# Side-chain substitutions in a minibinder against RfaH

The target was the transcription/translation regulatory transformer protein RfaH from Rahnella.

Target sequence: MDSSLNARWYVIQTKPYKEVFAKEQLEKRDVNCYLPVITPLTEYGRRKKSSFSRKSECYEGVPFFPRYFFAEFDVEYIHTTRIKSTPGVSNIVNFGGVPATMTGREIVELQNQIERIIPHLLAEATPKKGEHVEIISGSFEGMPAIFEAGDGDKRSILLMELLGNTLRHSIENCDFKLLK

Starting binder sequence: MSFFEEAYKRLEENEELKKKYKKNKEKDHKEELKMMIKYEAAKSEEERKKVLEEFEEFLKKLE

Computed backbone of the complex, before any changes:
């Protein structure tokens, strides 16, 4: 079924922290959605226990635009009141009666630009050799250290002084944080 | 606040920019897309403010 000769991309505003939920609810109504996320910029120092995140610690990603994502639909096929009444959705973004819309080409370009910037954001979030860190869990909690190198995707090598000696210590990325 | 909230708030406060935005809505928005990404990638409130100023300057240059 050719569903979208006159479809447009709209900007959906959601309730806080409901971006994925709202996207899923719209997808159940056959609305095509694009929710860009940044994965996992917060791994370092992230020994946390929220009641929701027993998993991963490989976090599922943070919305690139908090509270916003993009949805493609034809208003003649699904009325805006239905979109606005979808659970998790607060509004369709309008400016003075002019909806904020994007073309399919603009969405593809946005995807491409986000894909290009993510590695740079991840590199900036990664400690560099020589940066000062603090161990935040385990036997060495509270001790200062120097970041030396990565040790795989989830671990790093730190340099610590213990009894006047420099020690190379492998530790999970979530067990230390950058000092600024 | 997101780029969408801050940018559109500034458009509501400035009728000249609002008119330019409406007039140019159907055109290629590559610069707007770049500024949206810059805003959300910014590390400080000062950088975010700068991006919003660049957005306003971009709109002032539109016909």
């Amino acid at each position: 079924m050719d569903s979208s000769l006159n479809a447009r991309w709209y900007v959906i505003q959601t309730k806080p922290y409901k971006e994925v939920f709202a996207k899923e609810q719209l997808e159940k109504r056959d609305v095509n959605c694009y929710l860009p996320v940044i994965t996992p910029l917060t791994e370092y120092g992230r020994r946390k226990k929220s009641s929701f995140s027993r998993k991963s610690e490989c976090y599922e990603g943070v919305p690139f635009f908090p509270r916003y994502f993009f949805a493609e639909f034809d208003v003649e096929y699904i009325h805006t009141t239905r979109i606005k009444s979808t659970p998790g959705v607060s509004n369709i973004v309008n400016f003075g009666g002019v909806p904020a819309t994007m073309t399919g080409r603009e969405i593809v370009e946005l995807q491409n630009q986000i894909e290009r910037i993510i590695p740079h954001l991840l590199a900036e979030a990664t400690p560099k050799k020589g940066e000062h860190v603090e161990i935040i869990s385990g036997s060495f909690e509270g001790m200062p250290a120097i970041f030396e190198a990565g040790d795989g995707d989830k671990r790093s090598i730190l340099l610590m002084e213990l009894l006047g000696n420099t020690l190379r210590h492998s530790i999970e990325n979530c067990d230390f944080k950058l000092l600024k | 606040m997101s780029f969408f909230e801050e940018a559109y708030k500034r458009l509501e406060e400035n009728e000249e920019l609002k008119k330019k935005y409406k007039k140019n809505k159907e055109k290629d928005h590559k610069e707007e897309l770049k500024m949206m990404i810059k805003y959300e990638a910014a590390k400080s409130e000062e950088e975010r403010k700068k991006v919003l100023e660049e957005f306003e300057e971009f709109l002032k240059k539109l016909e």

All structures and binding outcomes described here were predicted by computation, and none was measured.

## Binder helices 1 and 2

Round 1 introduced L11P, which ranked worse than the starting design. Leu11, in the binder's helix 1, had rested against the target's Phe95, and the proline variant could not be placed reliably. Proline lacks a backbone amide hydrogen and probably disturbed the helix.

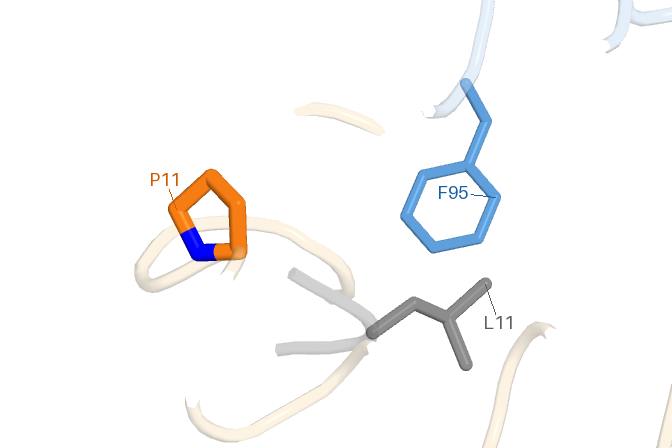
L11P near the target's Phe95, overlaid on the earlier pose, with the old side chain gray, the new one orange and target residues blue. Dashes in these pictures mark polar contacts in a single prediction; the text counts only contacts that most of the models share.

In round 2, E32F also ranked worse. Glu32, in helix 2, had no consistent partner on the target, and with phenylalanine the binding arrangement became uncertain. The contacts offered no explanation.

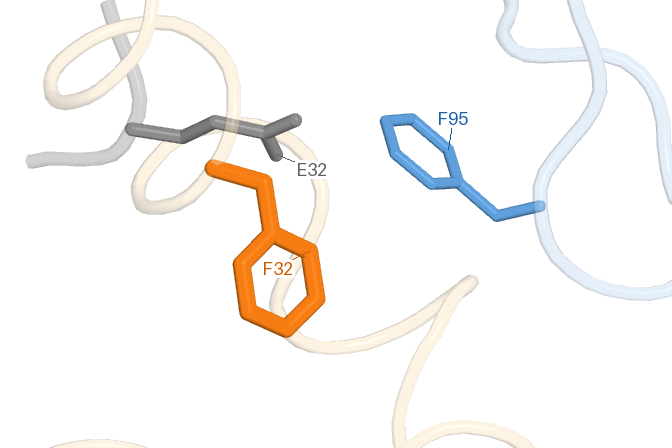
E32F with the target's Phe95.

A41L, in round 3, lowered the ranking. Ala41 of helix 2 had only grazed the target's Ile117 and Leu121, and the variant had no dependable placement. There may have been too little room for leucine.

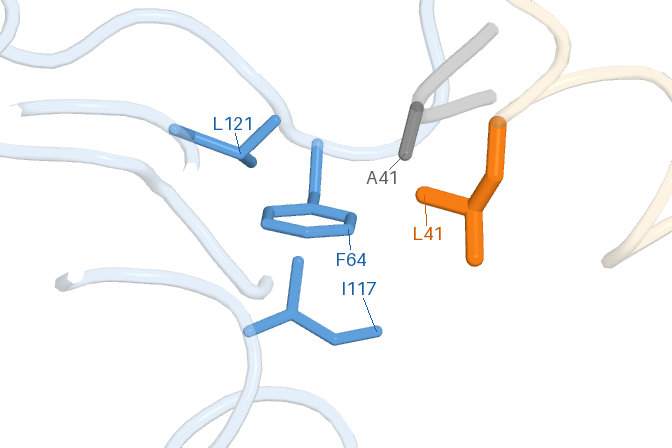
A41L with the target's Phe64, Ile117 and Leu121.

With I37K in round 4, the design ranked far worse. Ile37 of helix 2 had nestled among the target's Phe64, Leu110, Gln113, Ile114 and Ile117, whereas the lysine variant yielded no trustworthy complex. Burying a charge in this largely nonpolar patch was probably costly.

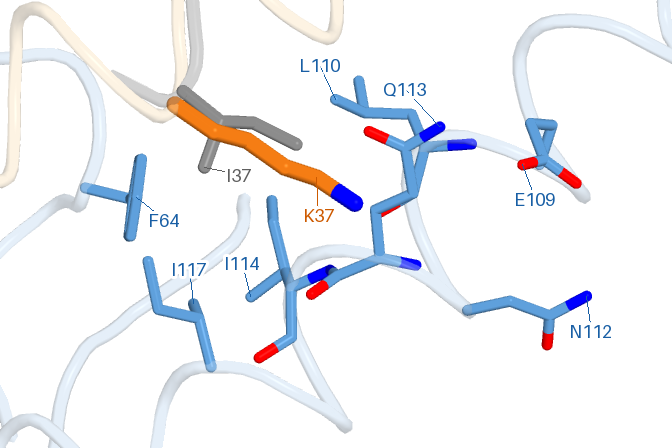
I37K overlaid on the earlier pose, with target residues including Phe64, Leu110, Ile114 and Ile117.

## Around the target's Phe95

Round 5 tested L11I, which ranked better and became the best design so far. Both side chains lay against the target's Phe95. Isoleucine, branched nearer the backbone, may have fitted the ring more closely, although the unchanged contact could not establish this.

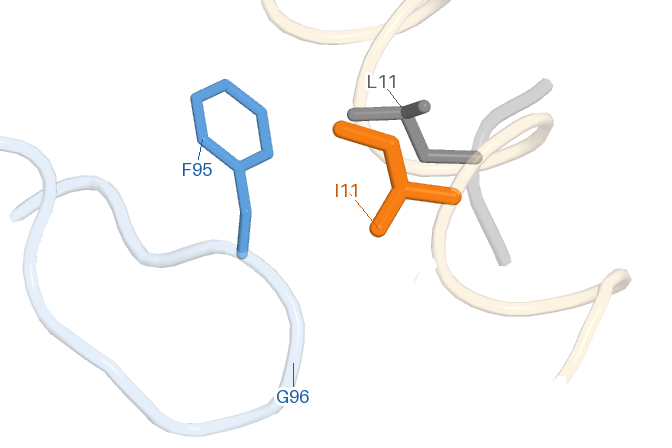
L11I with the target's Phe95 and Gly96.

Round 6 combined S2D+D28F+E32F, ranked better again, and was carried forward. In the binder's N-terminal loop, Asp2 kept serine's contact with the target's Tyr68, while adding a hydrogen bond to it and a salt bridge to the target's Arg67. In helix 2, D28F removed a negative charge near the target's Glu106, and both new phenylalanines met its Phe95. The binder's Phe4 exchanged target partners Val11, Phe65 and Phe70 for Val93 and Phe95, and its His29 reached the target's Ala100.

No single substitution could be credited. E32F alone had ranked worse on the starting design, so its effect may have depended on the surrounding residues.

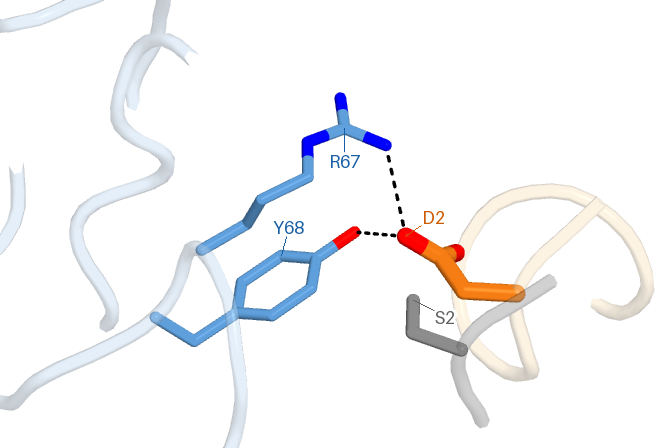
S2D with the target's Arg67 and Tyr68.

I11F, in round 7, ranked worse than the best design so far. Phe11 retained the contact with the target's Phe95 and also touched Gly96. However, the binder's Glu12 lost its hydrogen bond to the Gly96 backbone, and its Phe4 lost contact with Phe95. The larger ring may have displaced its neighbors.

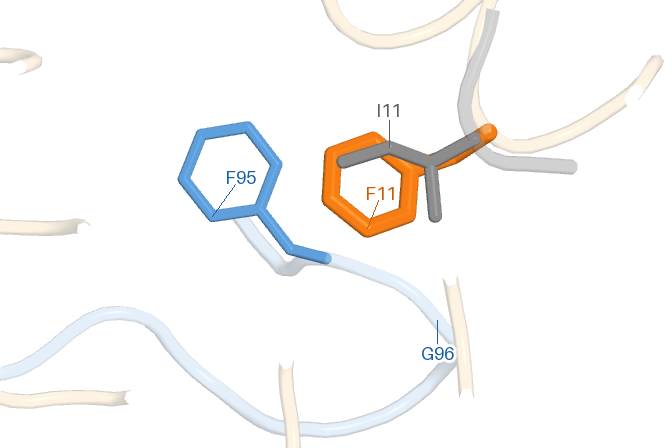
I11F with the target's Phe95 and Gly96.

Round 8 made the substitution F32K, and the design ranked far worse. Phe32 had leaned on the target's Phe95, while lysine left the binder's position unresolved. Once the surrounding nonpolar cluster had formed, a charged residue apparently suited it poorly.

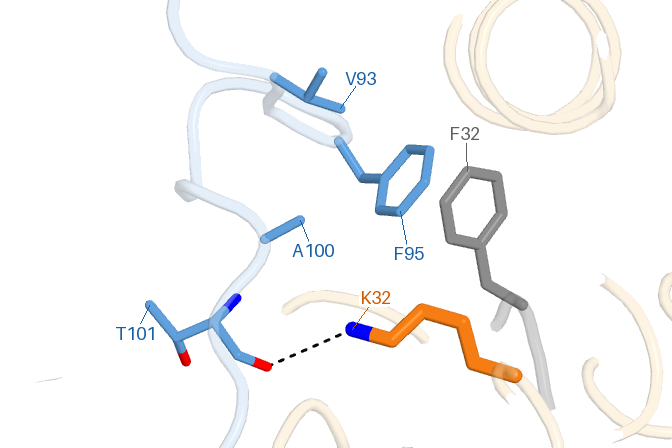
F32K with the target's Val93, Phe95, Ala100 and Thr101.

The combination A7G+E12D+L33M ranked worse in round 9. In helix 1, glycine kept only a trace of Ala7's contact with the target's Phe95, and the shorter Asp12 lost the hydrogen bond to the target's Gly96. In helix 2, Met33 still met the target's Phe70 but contacted Leu110 in place of Met102. Shortening the helix 1 side chains plausibly loosened their hold on this loop, but the effects were not separated.

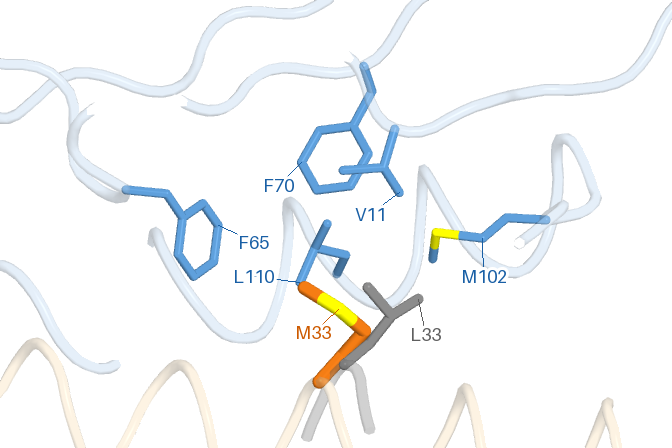
L33M with target residues including Phe70, Met102 and Leu110.

## The target's Tyr68 and Val93 and the neighboring loops

In round 10, F4L ranked far worse. Phe4, near the start of helix 1, had contacted the target's Tyr68, Val93 and Phe95. Leucine kept the first two partners and lost the third.

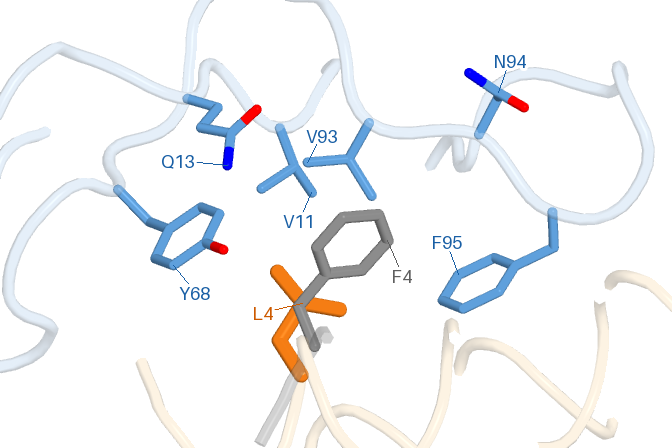
F4L with target residues including Tyr68, Val93 and Phe95.

Round 11 tried F4V, which ranked far better and became the best design so far. Like leucine, valine contacted the target's Tyr68 and Val93 without reaching Phe95. The contacts therefore did not explain the opposite outcomes, and losing Phe95 could not by itself account for round 10. Valine's compact shape may have let the helix sit more comfortably against the target's strands.

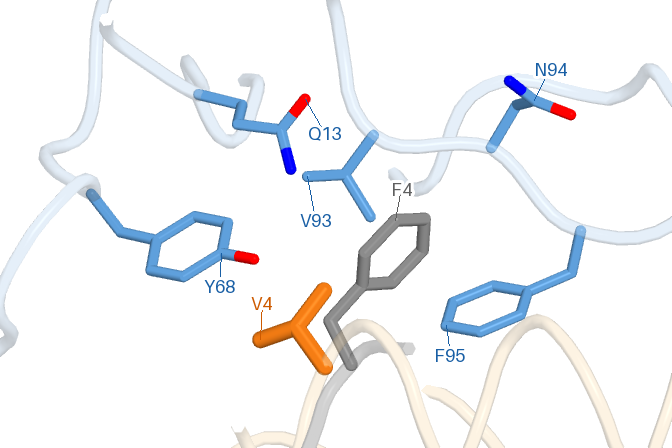
F4V with target residues including Tyr68, Val93 and Phe95.

K22S+F28Y+F32L, all in helix 2, ranked far worse in round 12. Ser22 lost lysine's faint contacts with the target's Gly96 and Val98. Tyr28 no longer engaged the target's Phe95, although Leu32 still did. The binder shifted, bringing its Tyr8 and His29 against Phe95 in place of Ala7 and Ile11. Its Lys30 gained a salt bridge to the target's Glu106, while its Glu5 lost one to Arg67. Altering the paired phenylalanines may have reorganized the cluster, but no substitution was isolated.

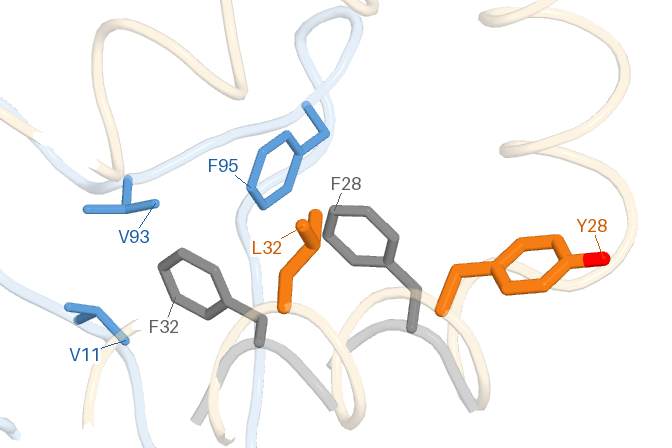
F32L and F28Y with the target's Val11, Val93 and Phe95.

Round 13 applied D2E+V4F+I11L, and this variant too ranked far worse. The longer Glu2 merely brushed the target's Pro66, Arg67 and Tyr68, losing aspartate's salt bridge and hydrogen bond. Phe4 kept Tyr68 but met the target's Val11 in place of Val93, and Leu11 remained against Phe95. Two of the substitutions reversed earlier gains, so the decline could not be assigned to Glu2 alone.

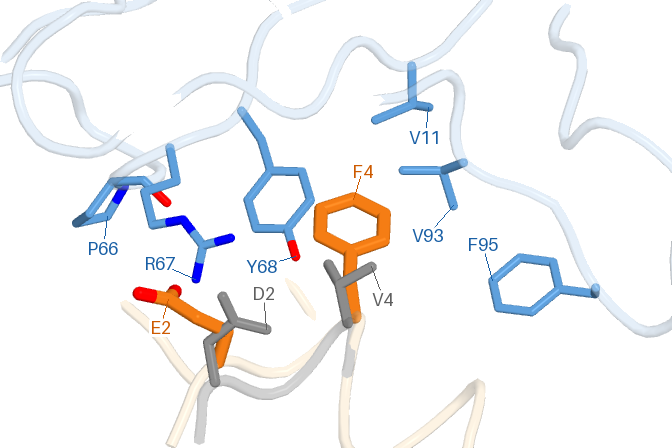
V4F and D2E with target residues including Val11, Arg67, Tyr68 and Val93.

## Helix 3 and the contact faces of helices 1 and 2

R48K left the ranking about the same in round 14 and was not kept. Neither side chain made lasting contact with the target from helix 3, and the positive charge was preserved.

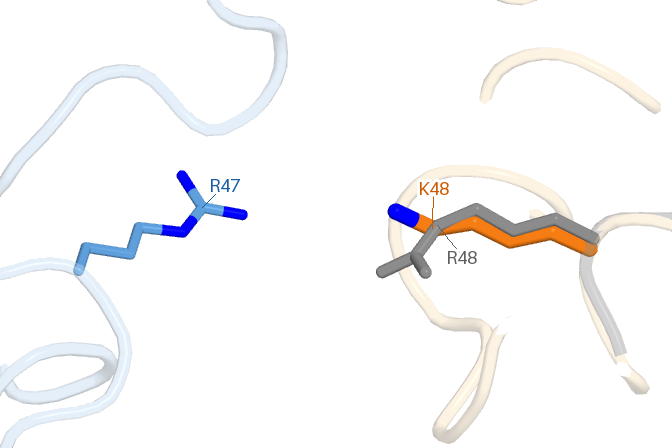
R48K with the target's Arg47.

In round 15, I37E ranked far worse. Ile37 had been lodged against the target's Phe65, Leu110, Gln113 and Ile114, and no reliable arrangement emerged with glutamate. Together with round 4, this suggested that the patch disfavored charge of either sign.

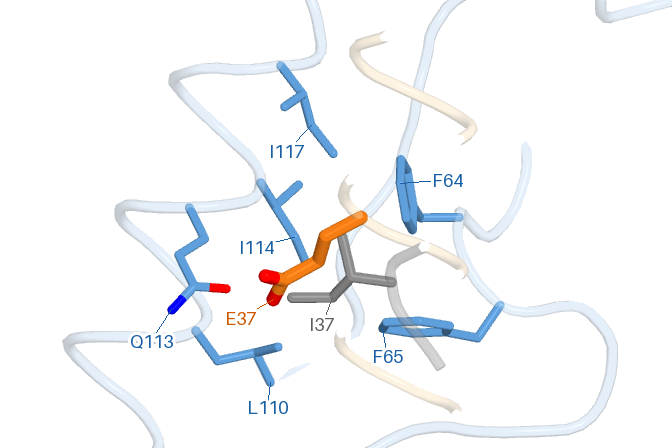
I37E overlaid on the earlier pose, with target residues including Phe65, Leu110, Gln113 and Ile114.

For V4E+E5N+H29L, in round 16, the ranking was far worse. Val4 had contacted the target's Tyr68 and Val93, and Glu5 had formed a salt bridge with its Arg67. His29 had lain against the target's Ala100 and hydrogen-bonded to the Thr101 backbone. The variant could not be positioned with confidence. Charge at a nonpolar site, a neutral residue opposite Arg67 and a side chain unable to hydrogen-bond could each have contributed.

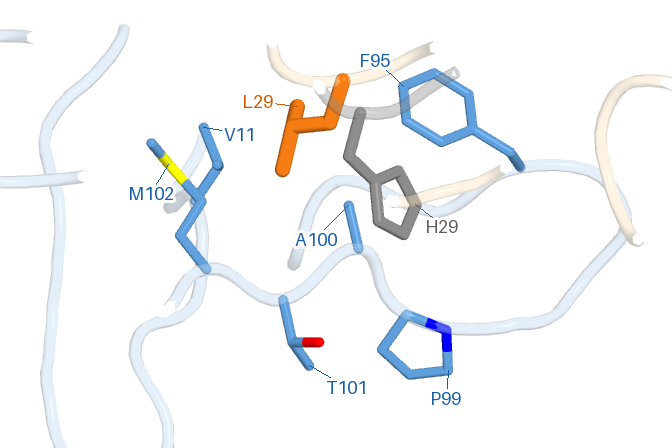
H29L with target residues including Ala100, Thr101 and Met102.

## The resulting interface

The best design overall came from round 11 and carried S2D+F4V+L11I+D28F+E32F. It ranked far better than the starting design, and its interface was predicted with confidence.

Final binder sequence: MDFVEEAYKRIEENEELKKKYKKNKEKFHKEFLKMMIKYEAAKSEEERKKVLEEFEEFLKKLE

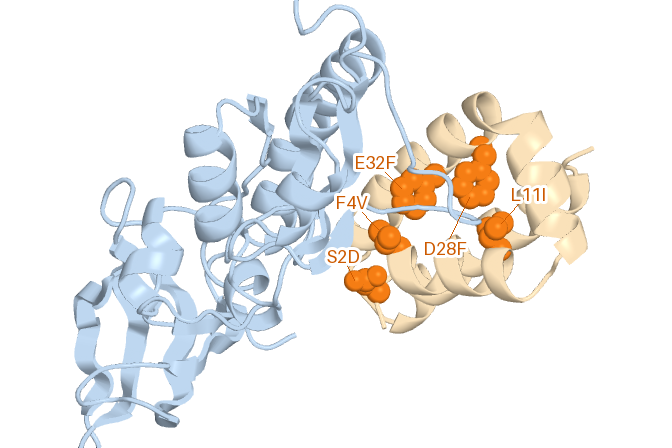
The final complex, with the target pale blue, the binder pale orange and side chains that differ from the start as orange spheres.

The predictions favored a nonpolar enclosure for the target's Phe95, formed by the binder's Ala7, Ile11, Tyr21, Phe28 and Phe32. Binder Leu33, Met36, Ile37 and Glu40 covered a second patch that included the target's Phe64, Phe65, Phe70, Met102, Leu110 and Ile114. Shape mattered alongside hydrophobicity, with valine preferred at binder position 4 and isoleucine at position 11.

The favored design also carried acidic residues at positions 2 and 5, opposite the target's Arg67, and hydrogen bonds from Glu12 and His29 to the target backbone at Gly96 and Thr101. These residues were changed only in combinations, so their individual worth remained uncertain.

The predictions argued against either charge at binder position 37, lysine at 32 within the assembled cluster, proline or phenylalanine at 11, and leucine at 4 or 41.